The target is the immunity protein Imm6, from Lachnospiraceae.

Target sequence: MFHKRELRRMADQIELQKIHHCLRIIENIKKQIGDEDAVCYVEKAMDLTRKWLNDKTDVSQKLYDLLDDEECSLTLYQESEKDECVIEVWNCIIDAVAYICRKIYEEQGADYFPEPIELVDEDTYSRLIAGYEKCMKQ

Starting minibinder: MLSEREKIRAILIRAIRRAEGRRLGIDPEEVDFDESISDEELYNLIRRLIKEHPKELSRYRYVLAQLGFRLVR

Predicted starting complex, target first:
Amino acid sequence: MFHKRELRRMADQIELQKIHHCLRIIENIKKQIGDEDAVCYVEKAMDLTRKWLNDKTDVSQKLYDLLDDEECSLTLYQESEKDECVIEVWNCIIDAVAYICRKIYEEQGADYFPEPIELVDEDTYSRLIAGYEKCMKQ
Amino acid sequence: MLSEREKIRAILIRAIRRAEGRRLGIDPEEVDFDESISDEELYNLIRRLIKEHPKELSRYRYVLAQLGFRLVR
Repeated sequence: MFHKRELRRMADQIELQKIHHCLRIIENIKKQIGDEDAVCYVEKAMDLTRKWLNDKTDVSQKLYDLLDDEECSLTLYQESEKDECVIEVWNCIIDAVAYICRKIYEEQGADYFPEPIELVDEDTYSRLIAGYEKCMKQ
Repeated sequence: MLSEREKIRAILIRAIRRAEGRRLGIDPEEVDFDESISDEELYNLIRRLIKEHPKELSRYRYVLAQLGFRLVR
């Protein structure tokens, strides 16, 4: 039986492993997008995530802005995409970024999430893993 | 307990009610909205409303993508 402090440390390690896994997934599939400007935006989201991993800078709002900004965002790139294989890549990347964003909000002790981030849970993580497997087969 | 589909719809419908309530100057709960709207009709409606009210509704584009994903599957 683990002490309460030890159980918290194990849970923290599991969460970090999932965030690192999201980054690996994005890295492995991002070039299937083909559009260099879109890949640059994906790389910005990855860099923000790495910054938080390194020094815990609260990047949650910046990640959310990359996801859903009104003028240029990951979801705008996804919406304009026509190739069904690339759409699957976008779905996986967007779920990975949303999952990371949710976890960073949680770790920073946020009282409230943007409503779309409230939708994000462990089913989101399960779905992006399944999506990644599809992307690797195409 | 709400399914993921029902959660998606609830978020989008609440967003519409808030935007329409602000336009009409009434409480979102008082907005007359047909909640039996189909997923396809809701998807197309939100896509249009984002163009008209980007500052208010762009933030829901991730949720809209989740609805759209269900329409093609």

All structures and effects on binding described here come from prediction, and none has been measured in a laboratory.

The first design is R59->E + R61->Y. In the binder's third helix, R59 rests against target Y64 and makes a backbone hydrogen bond to it, while R61 lies across target T75 and L76 and forms a salt bridge with E79. The design is predicted to bind far worse than the starting sequence, which remains the parent. The model cannot place it reliably. Losing two positive charges and adding a negative one probably suits this acidic surface poorly.

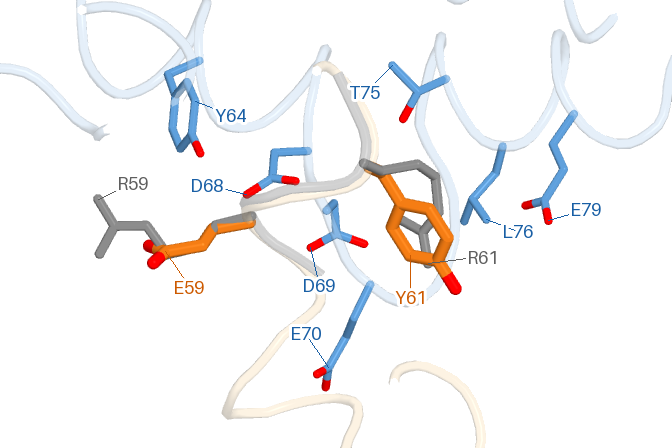
R61->Y and R59->E near target Y64, T75, L76 and E79, with old side chains gray, new ones orange and target residues blue. Only one of the repeated predictions is pictured each time, with dashes for its possible hydrogen bonds; the text follows the consensus of the predictions, so the two can differ.

In the first helix, K7->L + R18->Y replaces a lysine that grazes target L119 and an arginine paired with target E115. Computed binding goes down, and the pair is dropped. The binding mode is uncertain, but tyrosine cannot form a salt bridge, which may explain the loss.

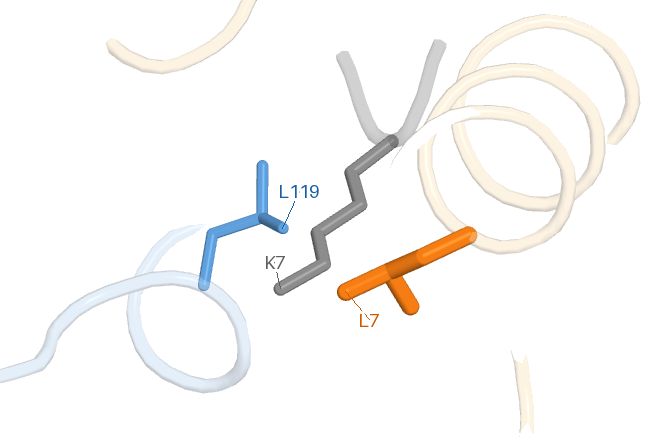
K7->L beside target L119.

Next comes E4->W + V63->E. Binder E4, in the first helix, forms a salt bridge with target R127, and V63, in the third, sits against target P116 and L119. The modelled interface deteriorates sharply, so the parent stays. No dependable placement emerges. Both mutations could hurt, since one removes a charge pair and the other brings a carboxylate to a nonpolar patch.

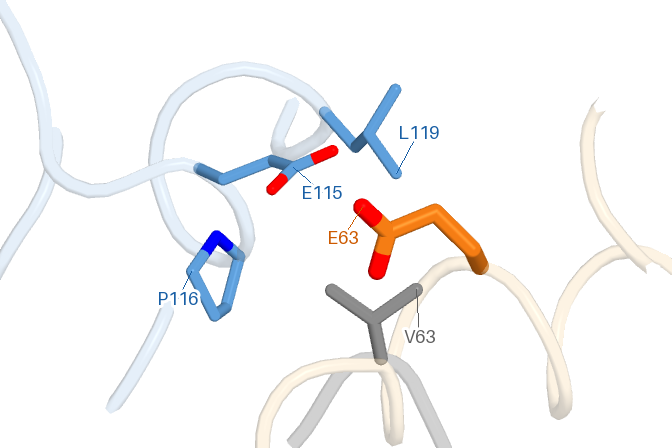
V63->E with target E115, P116 and L119.

R14->N + R18->K + K55->E + R59->N alters both arginines that pair with target E115, a third-helix lysine that leans on target E70 and makes a backbone hydrogen bond to it, and the contact with target Y64. This combination is predicted to impair binding and is discarded. Its contacts cannot be read with confidence, though the binder again loses positive charge opposite acidic residues.

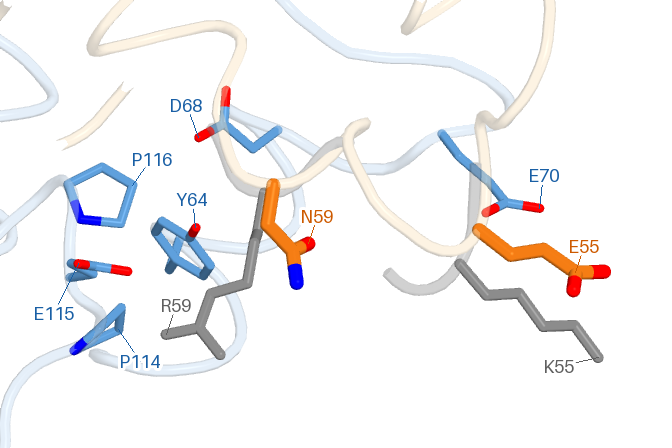
R59->N and K55->E near target Y64, D68, E70 and E115.

K55->R + Q66->E changes the lysine at target E70 and a third-helix glutamine that hydrogen bonds to target D95 and R127. The design is predicted to bind worse and is not kept. Its position on the target is unresolved. A glutamate at 66 might attract R127, but repulsion from D95 could outweigh that, and the arginine at 55 may also contribute.

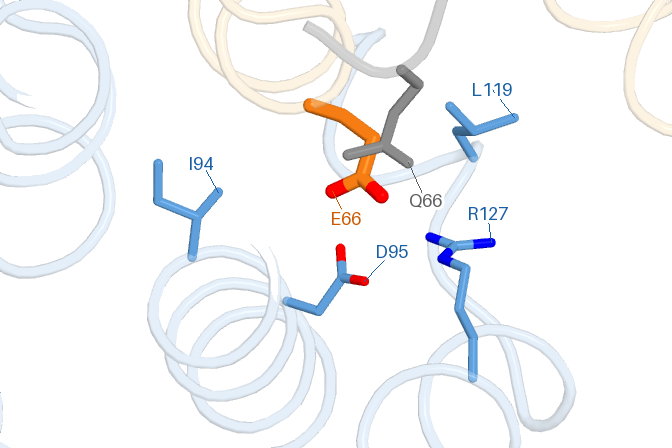
Q66->E, laid onto the parent's pose, near target D95, L119 and R127.

R59->Q + Y62->H pairs a change at target Y64 with one in the middle of the third helix. There, binder Y62 nestles among target L67, I94, A98 and V120, hydrogen bonds to D95 and makes a backbone hydrogen bond to D68. Computed binding falls steeply, leaving the parent in place. The model finds no convincing complex. Histidine is shorter and more polar than tyrosine, and probably cannot both fill the pocket and reach D95.

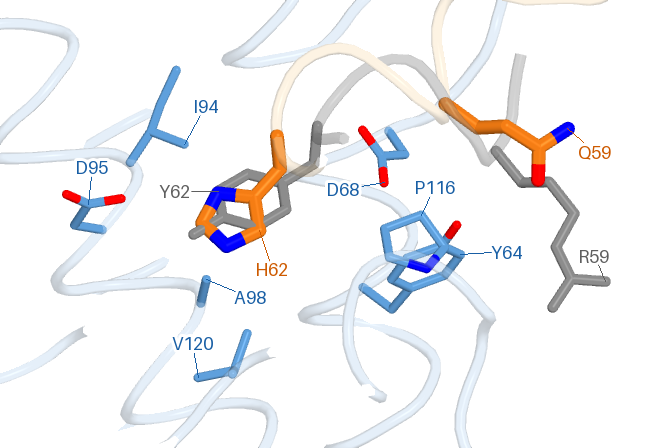
Y62->H and R59->Q with target Y64, D68, I94, D95, A98 and V120.

The following design is R47->H + P54->Y + Y60->H + V63->F. Binder R47, in the second helix, pairs with target E79. In the third helix, P54 brushes target E70, Y60 lies against target E115 and P116 and hydrogen bonds to E115, and V63 meets target P116 and L119. The modelled interface deteriorates, and the mutations are set aside. With the placement in doubt, a lost salt bridge and crowding at 63 are only two possible causes.

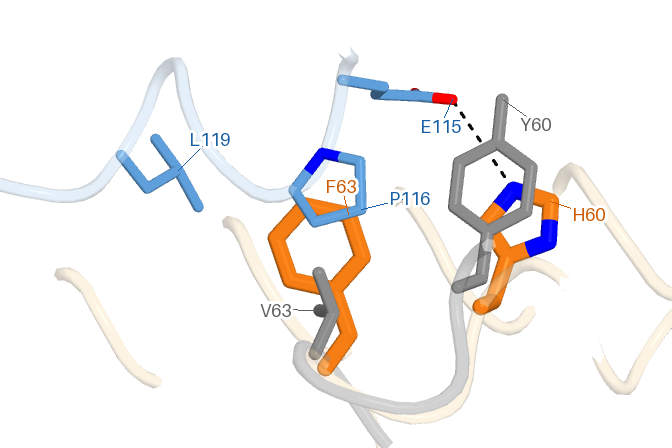
V63->F and Y60->H facing target E115, P116 and L119.

S3->T + Q66->R changes an N-terminal loop residue that has no lasting target contact, along with the glutamine bonded to target D95 and R127. This design is predicted to bind far better and becomes the parent. T3 still makes no lasting contact. R66 gives up the glutamine's hydrogen bonds and lies against target L119, although its charge comes close to that of target R127. The long arginine side chain may cover the leucine well enough to offset this repulsion. That makes 66 the likelier source of the gain, though it is not tested alone.

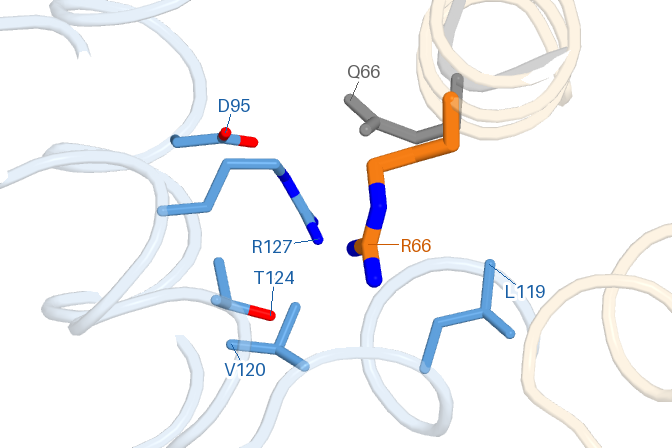
Q66->R among target D95, L119, T124 and R127.

On this parent, R59->I + Y62->V replaces the arginine bonded to target Y64 and the tyrosine in the hydrophobic pocket. Computed binding goes down, so neither is retained. The binder shifts: I59 now touches target Y64, L67, D68 and P116, but V62 reaches only A98 and loses the tyrosine's hydrogen bonds. Binder I50, K55 and S58 find new contacts at target E79, L76 and T75, while the salt bridge from binder E4 to target R127 disappears, as do the contacts of S58 with target E70 and R61 with target T75. The new packing apparently cannot make up for an underfilled pocket.

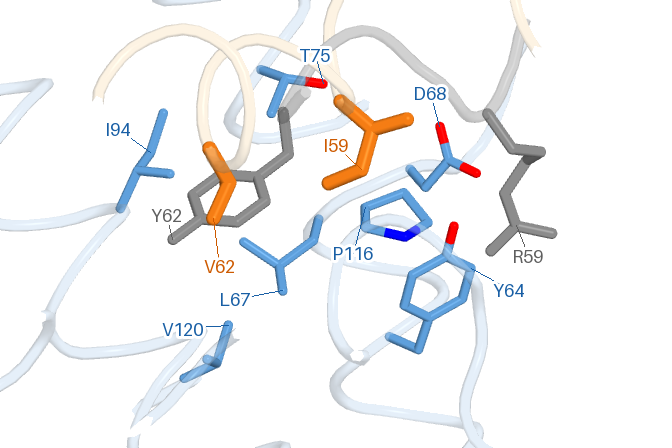
Y62->V and R59->I with target Y64, L67, D68, I94, P116 and V120.

F69->Y + V72->S concerns the end of the third helix, where F69 only skims target N91 and R127 and V72 has no stable contact. The pair is predicted to improve binding and is carried forward. Y69 skims the same residues, and S72 gains no partner. More polar side chains may suit this edge, but the contacts do not explain the gain.

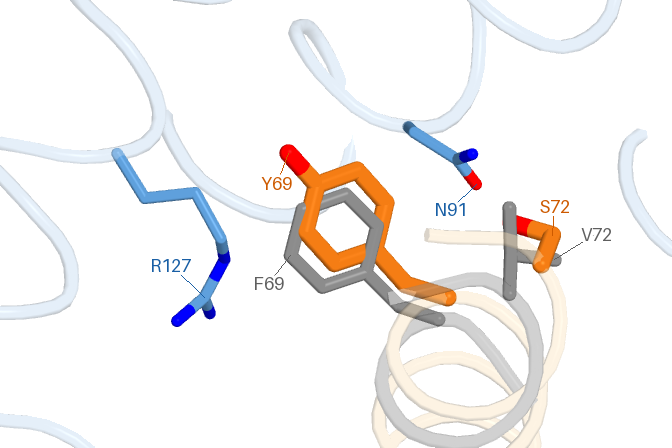
F69->Y and V72->S, with target N91 and R127.

R14->A + K55->R + S58->A + A65->E removes a salt bridge to target E115, changes two residues resting on target E70, and replaces a third-helix alanine in light contact with target Q78 and I94. The design is predicted to bind much worse, and the parent stands. The model gives no trustworthy arrangement. Losing R14 while adding an acid near target E79 plausibly spoils the charge match.

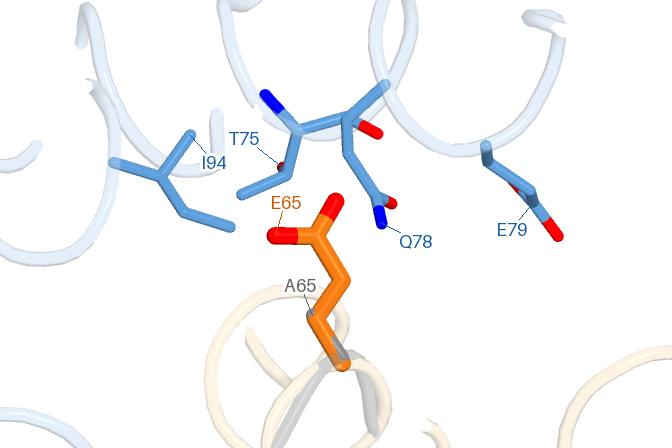
A65->E, overlaid on the parent's pose, near target T75, Q78, E79 and I94.

R59->G + Y62->F strips the side chain from the residue bonded to target Y64 and the hydroxyl from the tyrosine bonded to target D95. The modelled interface deteriorates severely, and both are rejected. The complex is too uncertain to inspect. Phenylalanine keeps the ring but cannot hydrogen bond to D95, and glycine may also loosen the helix.

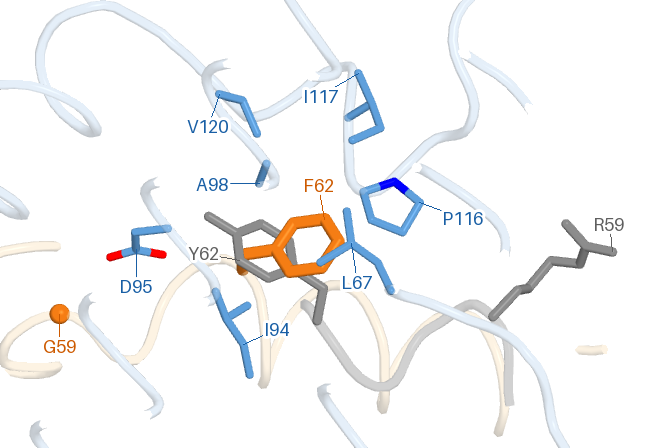
Y62->F and R59->G near target L67, I94, D95, A98 and V120.

R14->Y + R47->K replaces the arginines that form salt bridges with target E115 and E79, respectively. This is predicted to impair binding, so the arginines stay. Y14 makes no persistent contact, and K47 touches E79 without forming a salt bridge. Keeping the charge at 47 seems insufficient, perhaps because lysine lacks arginine's reach and broad hydrogen-bonding tip.

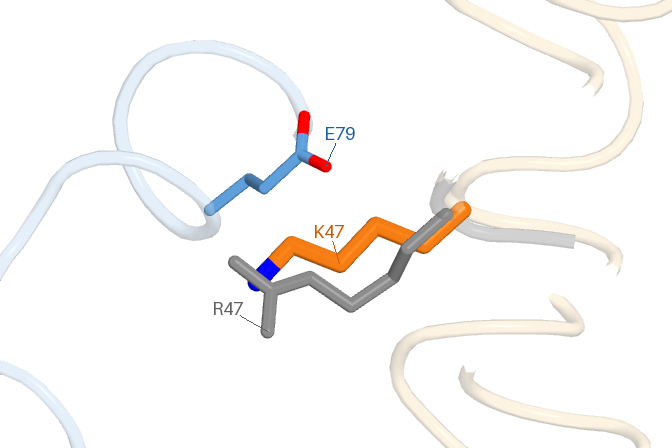
R47->K opposite target E79.

In P54->K + A65->E, the outgoing proline lightly touches target E70 and the alanine lightly touches target Q78 and I94. Computed binding drops, and the parent is unchanged. K54 now rests on E70, but E65 sits near the like charge of target E79, and binder R47 loses its salt bridge to that residue. The added acid probably disturbs this pairing, although losing the proline could matter too.

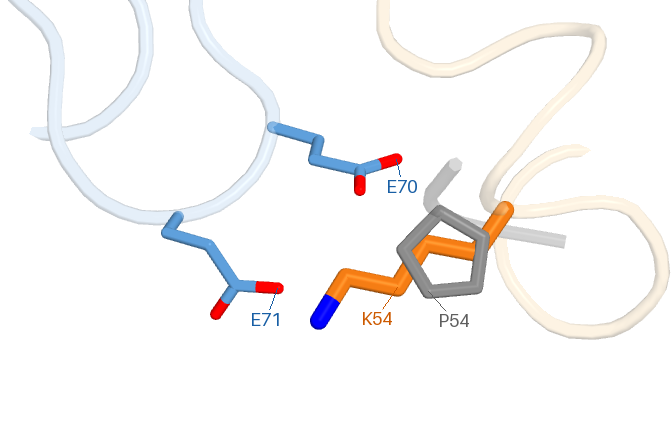
P54->K beside target E70 and E71.

G21->A + V63->A + R70->L + R73->Q shrinks the valine against target P116 and L119 and changes three residues with no regular target contact in the parent, located in the first helix, the third helix and the C-terminal loop. The modelled interface improves, making this the new parent. A63 keeps only the contact with P116, and the other three still have no partner. However, binder Y62 now also reaches target T75 and P116, and R66 hydrogen bonds to the backbone of target L119. A smaller residue at 63 may let the helix settle closer, and alanine at 21 may steady the first helix, but their contributions cannot be separated.

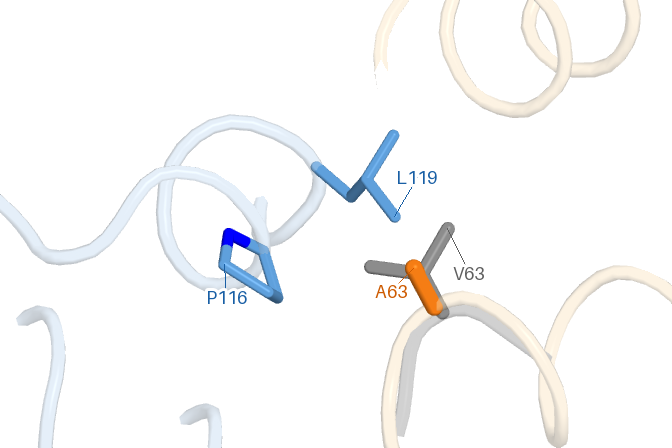
V63->A next to target P116 and L119.

E4->N + Y62->F changes the glutamate paired with target R127 and the pocket tyrosine, whose hydroxyl can bond to target D95. Computed binding goes down a long way, and the design is dropped. No reliable complex is obtained. Both designs containing F62 fare very badly in the predictions, suggesting that the hydroxyl matters, although each carries a second mutation.

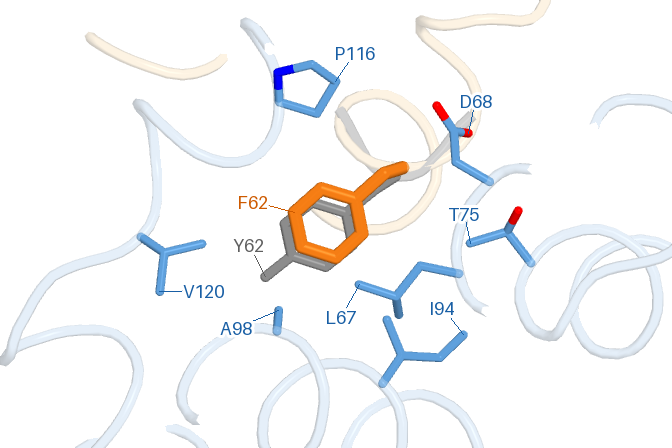
Y62->F among target L67, T75, I94, A98, P116 and V120.

The best design overall carries S3->T + G21->A + V63->A + Q66->R + F69->Y + R70->L + V72->S + R73->Q. It is predicted to bind far better than the starting sequence, with a confidently modelled interface.

Final sequence: MLTEREKIRAILIRAIRRAEARRLGIDPEEVDFDESISDEELYNLIRRLIKEHPKELSRYRYALARLGYLLSQ

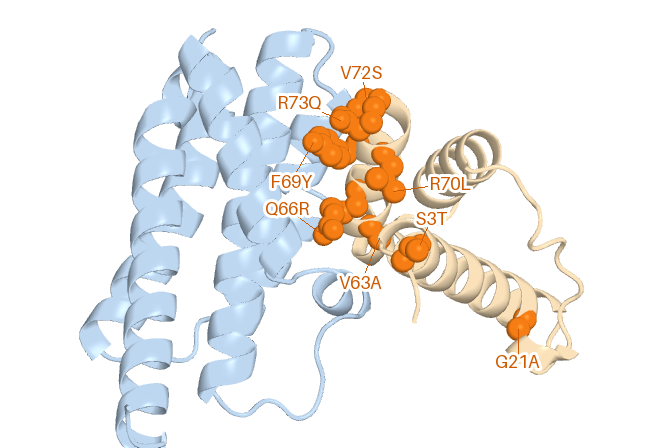
The final complex, with the target pale blue, the binder pale orange and side chains that differ from the start as orange spheres.

On Imm6, the predictions favor a binder anchored by tyrosine at 62, with its ring among target L67, T75, I94, A98, P116 and V120 and its hydroxyl available to D95. Nearby, they favor a small residue at 63 against target P116, and an arginine at 66 that lies along target L119 and hydrogen bonds to its backbone and to T124. Binder I8 and I11 also cover L119, while Y69 rests on target R127.

Around this core, the favored designs match the target's charges: binder R14 and R18 pair with E115, R47 and R61 with E79, and E4 with R127. Binder Y60 hydrogen bonds to target E115, R59 makes a backbone hydrogen bond to target Y64, and K55 and S58 lie against target E70.

The predictions argue against replacing Y62, giving up the salt bridges, placing a bulky residue at 63, or introducing acids at 55, 59, 63, 65 or 66. Because every design changes several residues together, these preferences remain inferences, best supported where the same pattern recurs.